Biochemist: A phenylalanine stands out on one strand of this site, in a stretch of proline, threonine, alanine and glycine. The target is an MD-2-related lipid-recognition domain-containing protein from Dinophyceae, and the binder is a 70-residue minibinder.

The target sequence is: MPGAFGLILWVSALAAHASAHEAVKLSWQDCGLLADEKGIELLDYTHEPDPIVLGEPYVITRRFRSLLDRPIQNLTETFQSYNRTAPATWTPTFAGGPFSRCGREQYQTRCPLQPKEEFACHEHHPATHVTGAGTHRAVEHYFADGTFVGCAVVVYQYTAPDPILTLL

The starting binder, our first working design, is: MDEEIEKIIKKAEKMNAEELEKFLKENYPDLVKGALKNITPKDFPTKEGYKGFLIKSLYYYLWYKKQDKQ

Backbone model:
């Protein structure tokens, strides 16, 4: 163990090390819909990797459970994406959809979705191409055969491909 | 970038924000009624920022729809 000088460096290195290991993890929540208004339940939402690395491939995985008592023939989604440009300011970056989450070659989502069935939707992206590094937010709306059934807010990170933490 | 998508994006880039809104409503109504619903110019500090948002949204829409057909 170093002496008092080494202790000072250790505390500084620990703080920098803690910052390097505290990658902002993806968080998600529903949009505050009442339980009786939902027709689909979001069970999990992940990015791999987390954070997403700009210029590299990534996968979004959503796990759902249908709350409907009938099959869903087609599940579609829209989203709006935002970048945090100030501590309390979200600036829109782009939006997308409606997109089907059924039948894509690169997705392992099958339709029709049976009542009460849990299912996963895997969305493979070859590279990030429409946004920059930093904290982002997506608001996602889900539609069962055109009927709005659910909503999620996701906060996540894009990071640059160089070692972000070698300097912080 | 796909050659056909690139042509559309280059055409859209030559429009101002108002022309681009009309172009999107006329040619991509499901995008406008879907993902662009409730997005307004006042969410953006500048008209240039709003136009950039529309261009990026159109690009992503075209790219995604092309993957659906493959």
């Amino acid at each position: 163990m170093p002496g008092a000088f080494g202790l000072i460096l250790w505390v500084s290195a620990l703080a920098a090390h803690a910052s390097a290991h505290e990658a902002v993890k993806l968080s998600w929540q529903d949009c505050g819909l009442l339980a009786d208004e939902k027709g689909i339940e979001l069970l999990d939402y992940t990015h791999e990797p987390d954070p997403i690395v700009l210029g590299e491939p990534y996968v979004i995985t959503r796990r759902f459970r249908s709350l409907l008592d009938r099959p869903i023939q087609n599940l579609t989604e829209t989203f709006q994406s935002y970048n945090r440009t100030a501590p309390a300011t979200w600036t829109p970056t782009f939006a997308g959809g409606p997109f089907s989450r059924c039948g894509r070659e690169q997705y392992q989502t099958r339709c029709p979705l049976q009542p009460k069935e849990e299912f996963a939707c895997h969305e493979h992206h070859p590279a990030t191409h429409v946004t920059g590094a930093g904290t982002h937010r997506a608001v996602e709306h889900y539609f069962a055969d055109g009927t709005f059934v659910g909503c999620a807010v996701v906060v996540y990170q894009y990071t640059a491909p160089d070692p972000i933490l070698t300097l912080l | 970038m796909d050659e056909e998508i690139e042509k559309i994006i280059k055409k859209a880039e030559k429009m101002n924000a108002e022309e681009l809104e009309k172009f999107l409503k006329e040619n991509y109504p499901d995008l406008v009624k879907g993902a662009l619903k409730n997005i307004t110019p006042k969410d953006f500090p500048t008209k240039e920022g709003y136009k950039g948002f529309l261009i990026k949204s159109l690009y992503y829409y075209l790219w995604y729809k092309k993957q659906d057909k493959q």

Structural biologist: That is target Phe94. All the structures and binding outcomes we discuss are computed rather than measured.

Biochemist: Binder Ala35 makes a backbone hydrogen bond to target Gln80 and lies against Ala95, Gly96 and Gly97. Binder Leu31, Asp43 and Tyr61 only graze the target. With L31W+A35P+D43E+Y61S, would binding get stronger?

Structural biologist: No, it is predicted to weaken, and no reliable pose emerges. Proline may distort the binder's third helix, though any of the swaps could contribute.

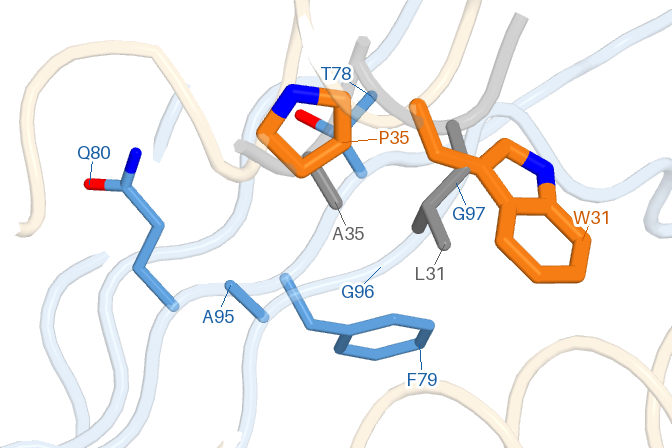
A35P and L31W near target Gln80 and Ala95 to Gly97, with old side chains gray, new ones orange and target residues blue. Dashes in these pictures mark polar contacts in a single prediction; some don't hold up in repeat predictions, and the text doesn't count them.

Biochemist: In the binder's fourth helix, Phe53 covers target Pro92 to Ala95, while Tyr60 meets target Phe79, Phe94, Phe99 and His125. Suppose F53L+Y60L is introduced. What happens?

Structural biologist: Predicted binding falls sharply, with no trustworthy placement. Leucines probably cannot fill the space these rings occupy.

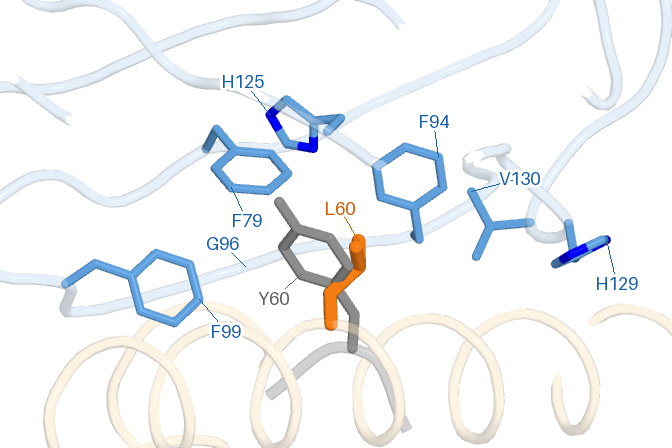
Y60L among target Phe79, Phe94, Phe99 and His125.

Biochemist: Binder Asp43, in a loop, brushes target Pro92, and binder Lys56 brushes target Thr93, Phe94 and Val130. Is D43F+K56Y a downgrade?

Structural biologist: Yes, a large predicted downgrade. The pose is uncertain, but these margins may lack room for rings.

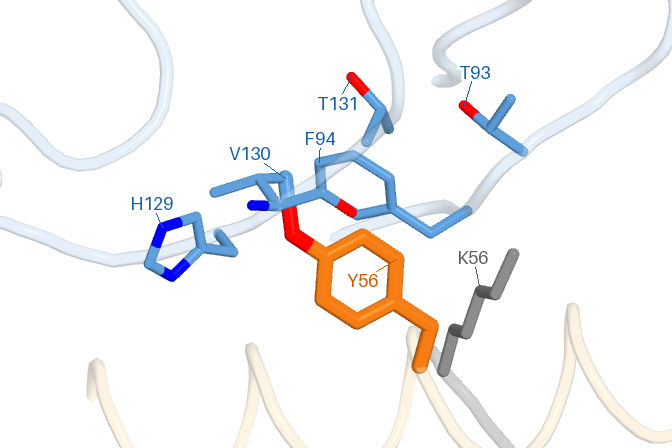
K56Y beside target Thr93, Phe94 and Val130.

Biochemist: Binder Tyr64 contacts target Phe99 and hydrogen-bonds to Arg101 and Tyr107. Binder Asp68 forms a salt bridge with target Arg104, and the binder's terminal Gln70 skims target Glu105. Would A35L+Y64I+D68E+Q70L, which also replaces the alanine by target Gln80, strengthen binding?

Structural biologist: No, it is expected to weaken greatly, and the binder has no dependable position. Crowding and lost polar contacts are both plausible.

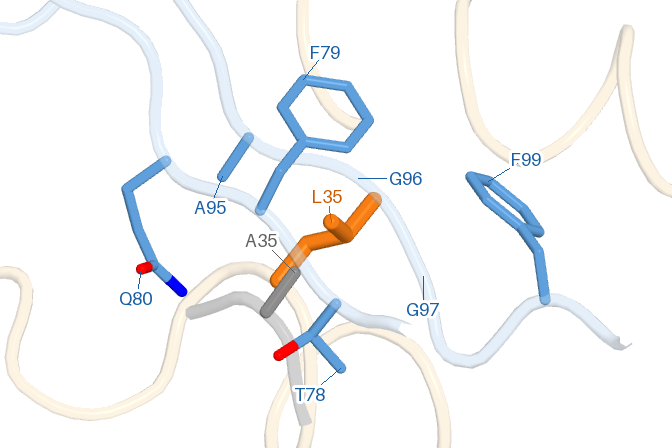
A35L, laid onto the earlier design's pose, near target Gln80 and Gly96.

Biochemist: Binder Phe44 rests on target Pro92, and binder Lys65 touches target Phe99 and hydrogen-bonds to the Pro98 backbone. Suppose they change along with both rings on target Phe94, in F44M+F53S+Y60M+K65E?

Structural biologist: Modelled binding is much weaker, without a credible pose. Losing so much aromatic surface probably hurts, though the charge reversal may too.

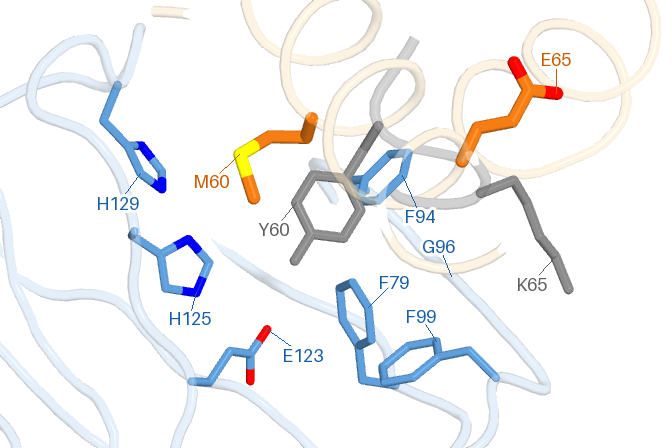
Y60M and K65E with target Phe79, Phe94 and Phe99.

Biochemist: D43S+F53A shortens two binder side chains that reach target Pro92. Should we consider it a downgrade?

Structural biologist: Yes, a severe one in the predictions, with contacts unresolved. Alanine presumably cannot replace a ring lying along the target strand.

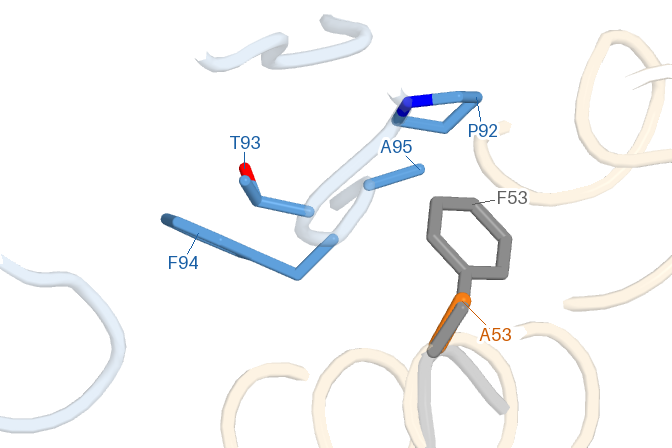
F53A, laid onto the earlier design's pose, beside target Pro92 to Ala95.

Biochemist: F53S+Y64I replaces that ring and the tyrosine by target Arg101. Would this design bind more strongly?

Structural biologist: No, computed binding is far weaker, and no clear arrangement appears. The fourth helix probably loses support at two separate points.

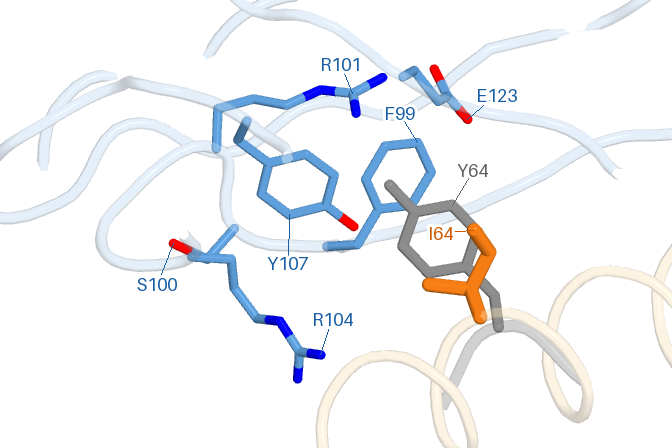
Y64I near target Phe99, Arg101 and Tyr107.

Biochemist: Suppose A35L comes alone, where the alanine meets target Gln80 and Ala95 to Gly97. What happens?

Structural biologist: Binding is predicted to weaken, and the pose becomes unreliable. The helix approaches the target backbone closely here, so leucine is probably too big.

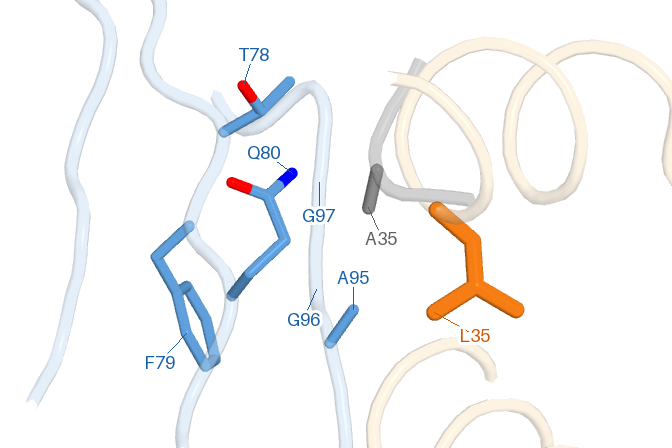
A35L, laid onto the earlier design's pose, against target Ala95 to Gly97.

Biochemist: Binder Asp30 touches target Pro98, binder Tyr59 touches target Val130, and binder Tyr64 and Lys65 share target Phe99. Is D30F+Y59I+Y64N+K65Q a downgrade?

Structural biologist: Yes, a predicted downgrade, with no settled pose. Asparagine may fall short of the tyrosine's partners, but its effect isn't isolated.

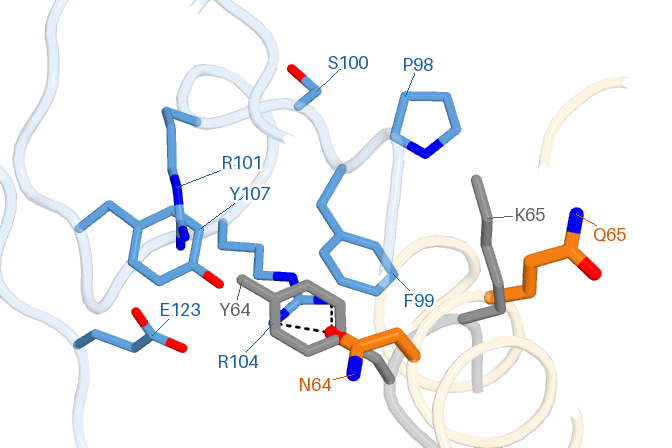
Y64N and K65Q near target Pro98, Phe99 and Arg101.

Biochemist: Binder Gly49, early in the fourth helix, has no lasting target contact. Would G49T strengthen binding?

Structural biologist: Yes, predicted binding improves, and this becomes the working design. Threonine makes no consistent contact either, and binder Tyr64 stops packing against target Tyr107, so contacts don't explain the gain. Replacing a flexible glycine may steady the helix.

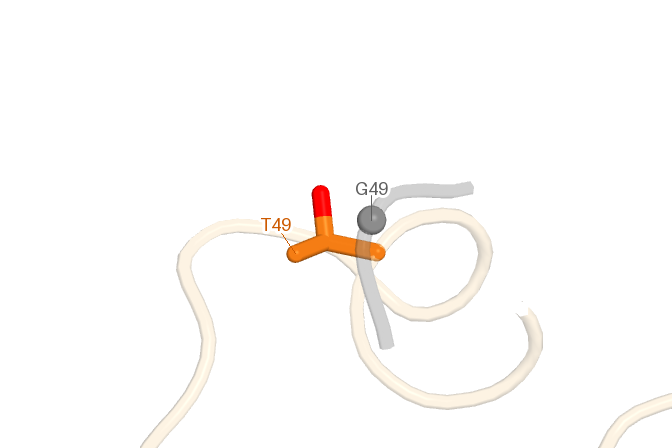
G49T, with no target residue close enough to draw.

Biochemist: Suppose we add D43S+K56L, where the old side chains lightly touch target Pro92, Thr93, Phe94 and Val130?

Structural biologist: Expected binding drops steeply, leaving no convincing pose. Such faint original contacts don't account for so large a loss.

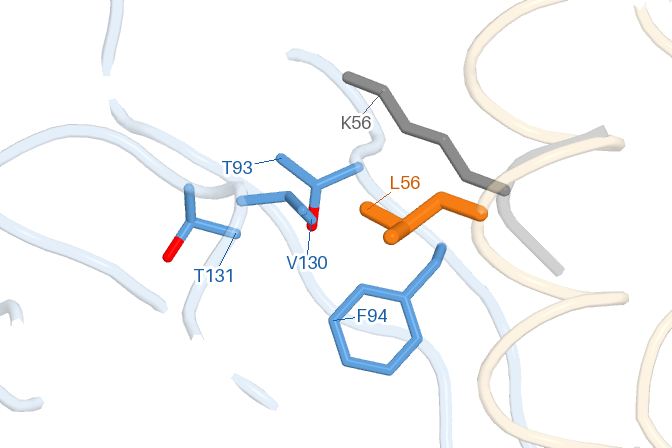
K56L beside target Thr93, Phe94 and Val130.

Biochemist: If the binder carried A35T, replacing the alanine against target Gly96 and Gly97, would binding strengthen?

Structural biologist: No, it is predicted to weaken greatly, with placement uncertain. Like leucine, the branched threonine probably crowds this close approach.

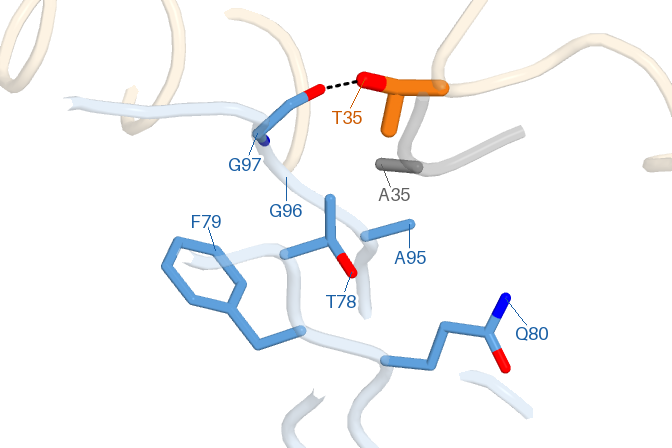
A35T near target Gln80, Gly96 and Gly97.

Biochemist: Next door, binder Gly34 just reaches target Thr78 and Pro98. Is G34A a downgrade from the working design?

Structural biologist: Yes, as modelled. The alanine rests on target Pro98, binder Asp43 settles against target Pro92, and binder Tyr64 trades its hydrogen bond with target Arg101 for one with Glu123. Binder Tyr59 loses target Val130, so the losses may outweigh the gains.

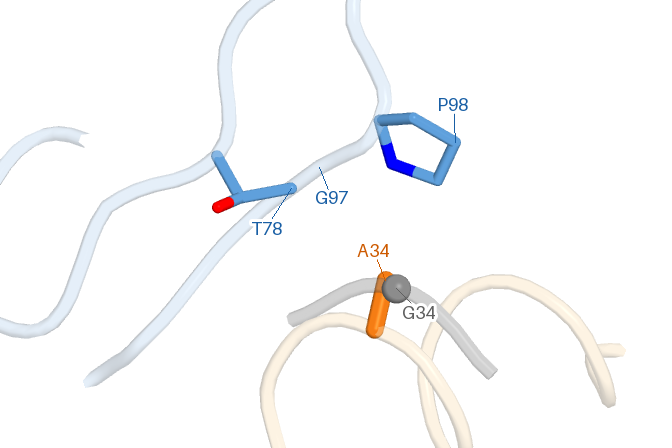
G34A beside target Thr78, Gly97 and Pro98.

Biochemist: Binder Ser57 hydrogen-bonds to the backbone of target Ala95. Suppose D43R+F44L+S57E+Y64F is introduced, also changing the loop by target Pro92 and the tyrosine bonded to target Arg101?

Structural biologist: Computed binding is much poorer, with no reliable pose. Glutamate may not fit the serine's place, and phenylalanine lacks the hydrogen-bonding hydroxyl, but neither is tested alone.

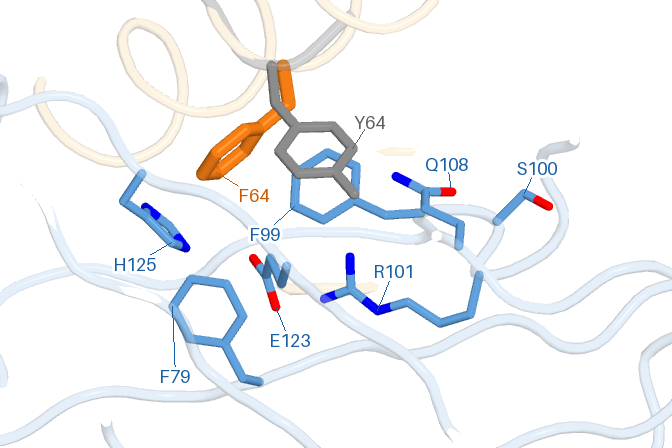
Y64F, laid onto the earlier design's pose, near target Phe99, Arg101 and Glu123.

Biochemist: Binder Lys10, in the first helix, has no regular target partner, while binder Tyr61 grazes target Gly97 and Phe99. Is K10E+Y61F a downgrade?

Structural biologist: No, a predicted upgrade, and both swaps join the working design. Binder Phe61 now nestles against those two residues. Dropping the hydroxyl may suit this nonpolar patch, though K10E could contribute.

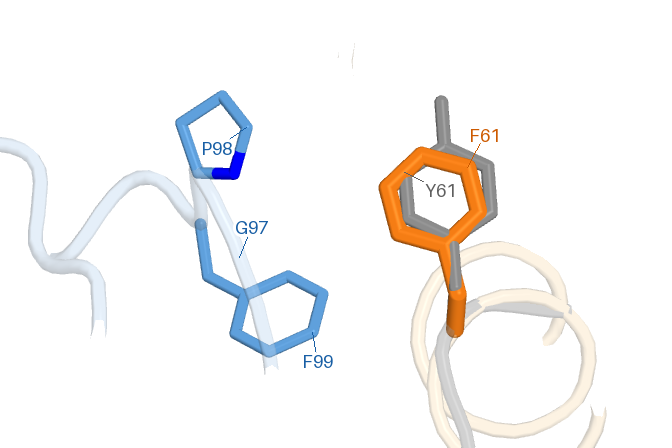
Y61F beside target Gly97, Pro98 and Phe99.

Biochemist: Binder Leu31 skims target Gly97, and Thr46, in a binder loop, makes no persistent contact. Would L31A+T46N strengthen binding?

Structural biologist: Yes, modelled binding strengthens, and both are kept. Neither new residue holds the target, but the pose shifts. Binder Ile39 gains target Gln80 and Pro92, and binder Tyr64 gains target Phe79, while binder Ala35 loses target Gln80, Ala95 and Gly96. The smaller residue at 31 may let the binder reseat.

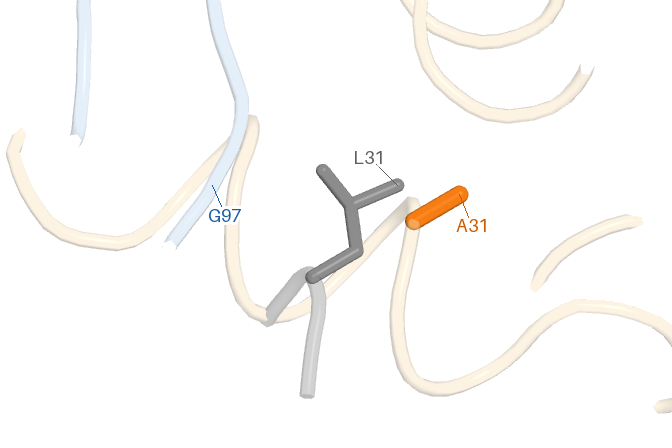
L31A near target Gly97.

Biochemist: Now binder Gly34 brushes target Ala95 to Gly97, while binder Lys56 lies against target Val130 and hydrogen-bonds to its backbone. Suppose G34A+K56G is introduced?

Structural biologist: Predicted binding weakens greatly. The pose shifts, both new residues make only glancing contact, and binder Phe61 loses target Phe99. Removing the lysine's hold may matter in this setting.

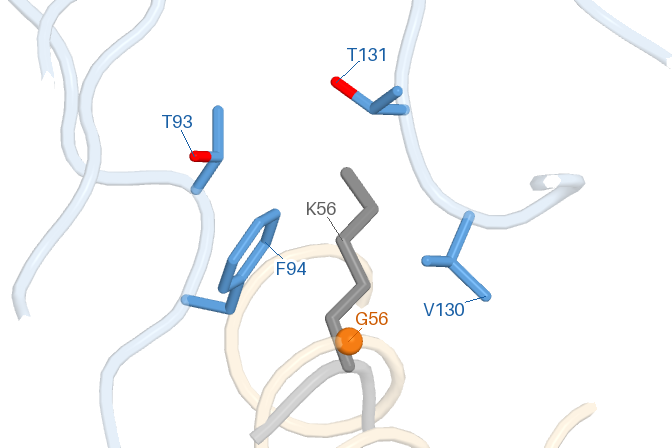
K56G near target Thr93, Phe94 and Val130.

Biochemist: G34A+G52K+K56G+K69E repeats that pair and also changes binder Gly52, which grazes target Thr93, and binder Lys69, which has no stable partner. Is it a downgrade?

Structural biologist: No, a predicted upgrade, and all four are kept. Binder Ala34 meets target Gly96, while binder Lys52 and Gly56 only skim the surface and Glu69 stays unengaged. Binder Ser57 and Tyr59 gain target Phe94 and Val130 respectively, and binder Tyr60 hydrogen-bonds to target Tyr58, though the salt bridge to target Arg104 goes.

G52K, K69E or both make the difference from the previous design. Perhaps removing one helical glycine offsets adding another a turn away.

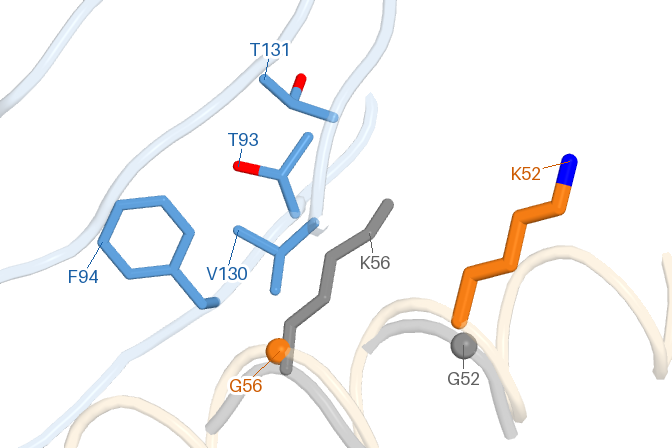
K56G and G52K near target Thr93, Phe94 and Val130.

Biochemist: Which design is best overall?

Structural biologist: That one, predicted to bind far better than the start. It carries K10E+L31A+G34A+T46N+G49T+G52K+K56G+Y61F+K69E.

Its sequence is: MDEEIEKIIEKAEKMNAEELEKFLKENYPDAVKAALKNITPKDFPNKETYKKFLIGSLYYFLWYKKQDEQ

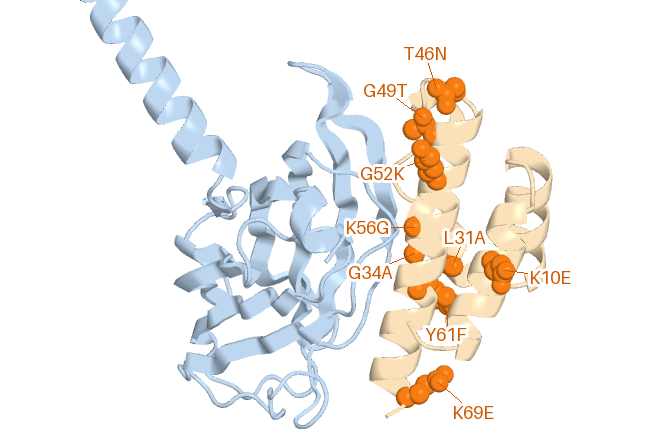
The whole final complex, with the target pale blue, the binder pale orange and side chains that differ from the start as orange spheres.

Biochemist: So what does this target want from a binder?

Structural biologist: The predictions favor an aromatic face on the fourth helix. Binder Phe53 covers target Pro92 to Ala95, and binder Tyr60 meets target Phe79 and Phe94. Binder Phe61 and Tyr64 share target Phe99, with the tyrosine also hydrogen-bonding to target Glu123. Binder Trp63 lies along target His124 to Pro126, and binder Tyr59 against target His129 and Val130.

Among the rings, they favor a small hydrogen-bonding residue, binder Ser57, at the target backbone, with hydrophobic binder Ile39 and Phe44 around target Pro92.

They argue against giving up the rings at binder 53, 60 and 64, although those swaps always come with others. Enlarging binder Ala35 is also disfavored, at least in the earlier pose, and every design that changes binder Asp43 fares worse, never as a lone swap. The predicted gains come from positions with little or no initial contact, and they depend on context: alanine at 34 and glycine at 56 are favored only when G52K+K69E accompanies them.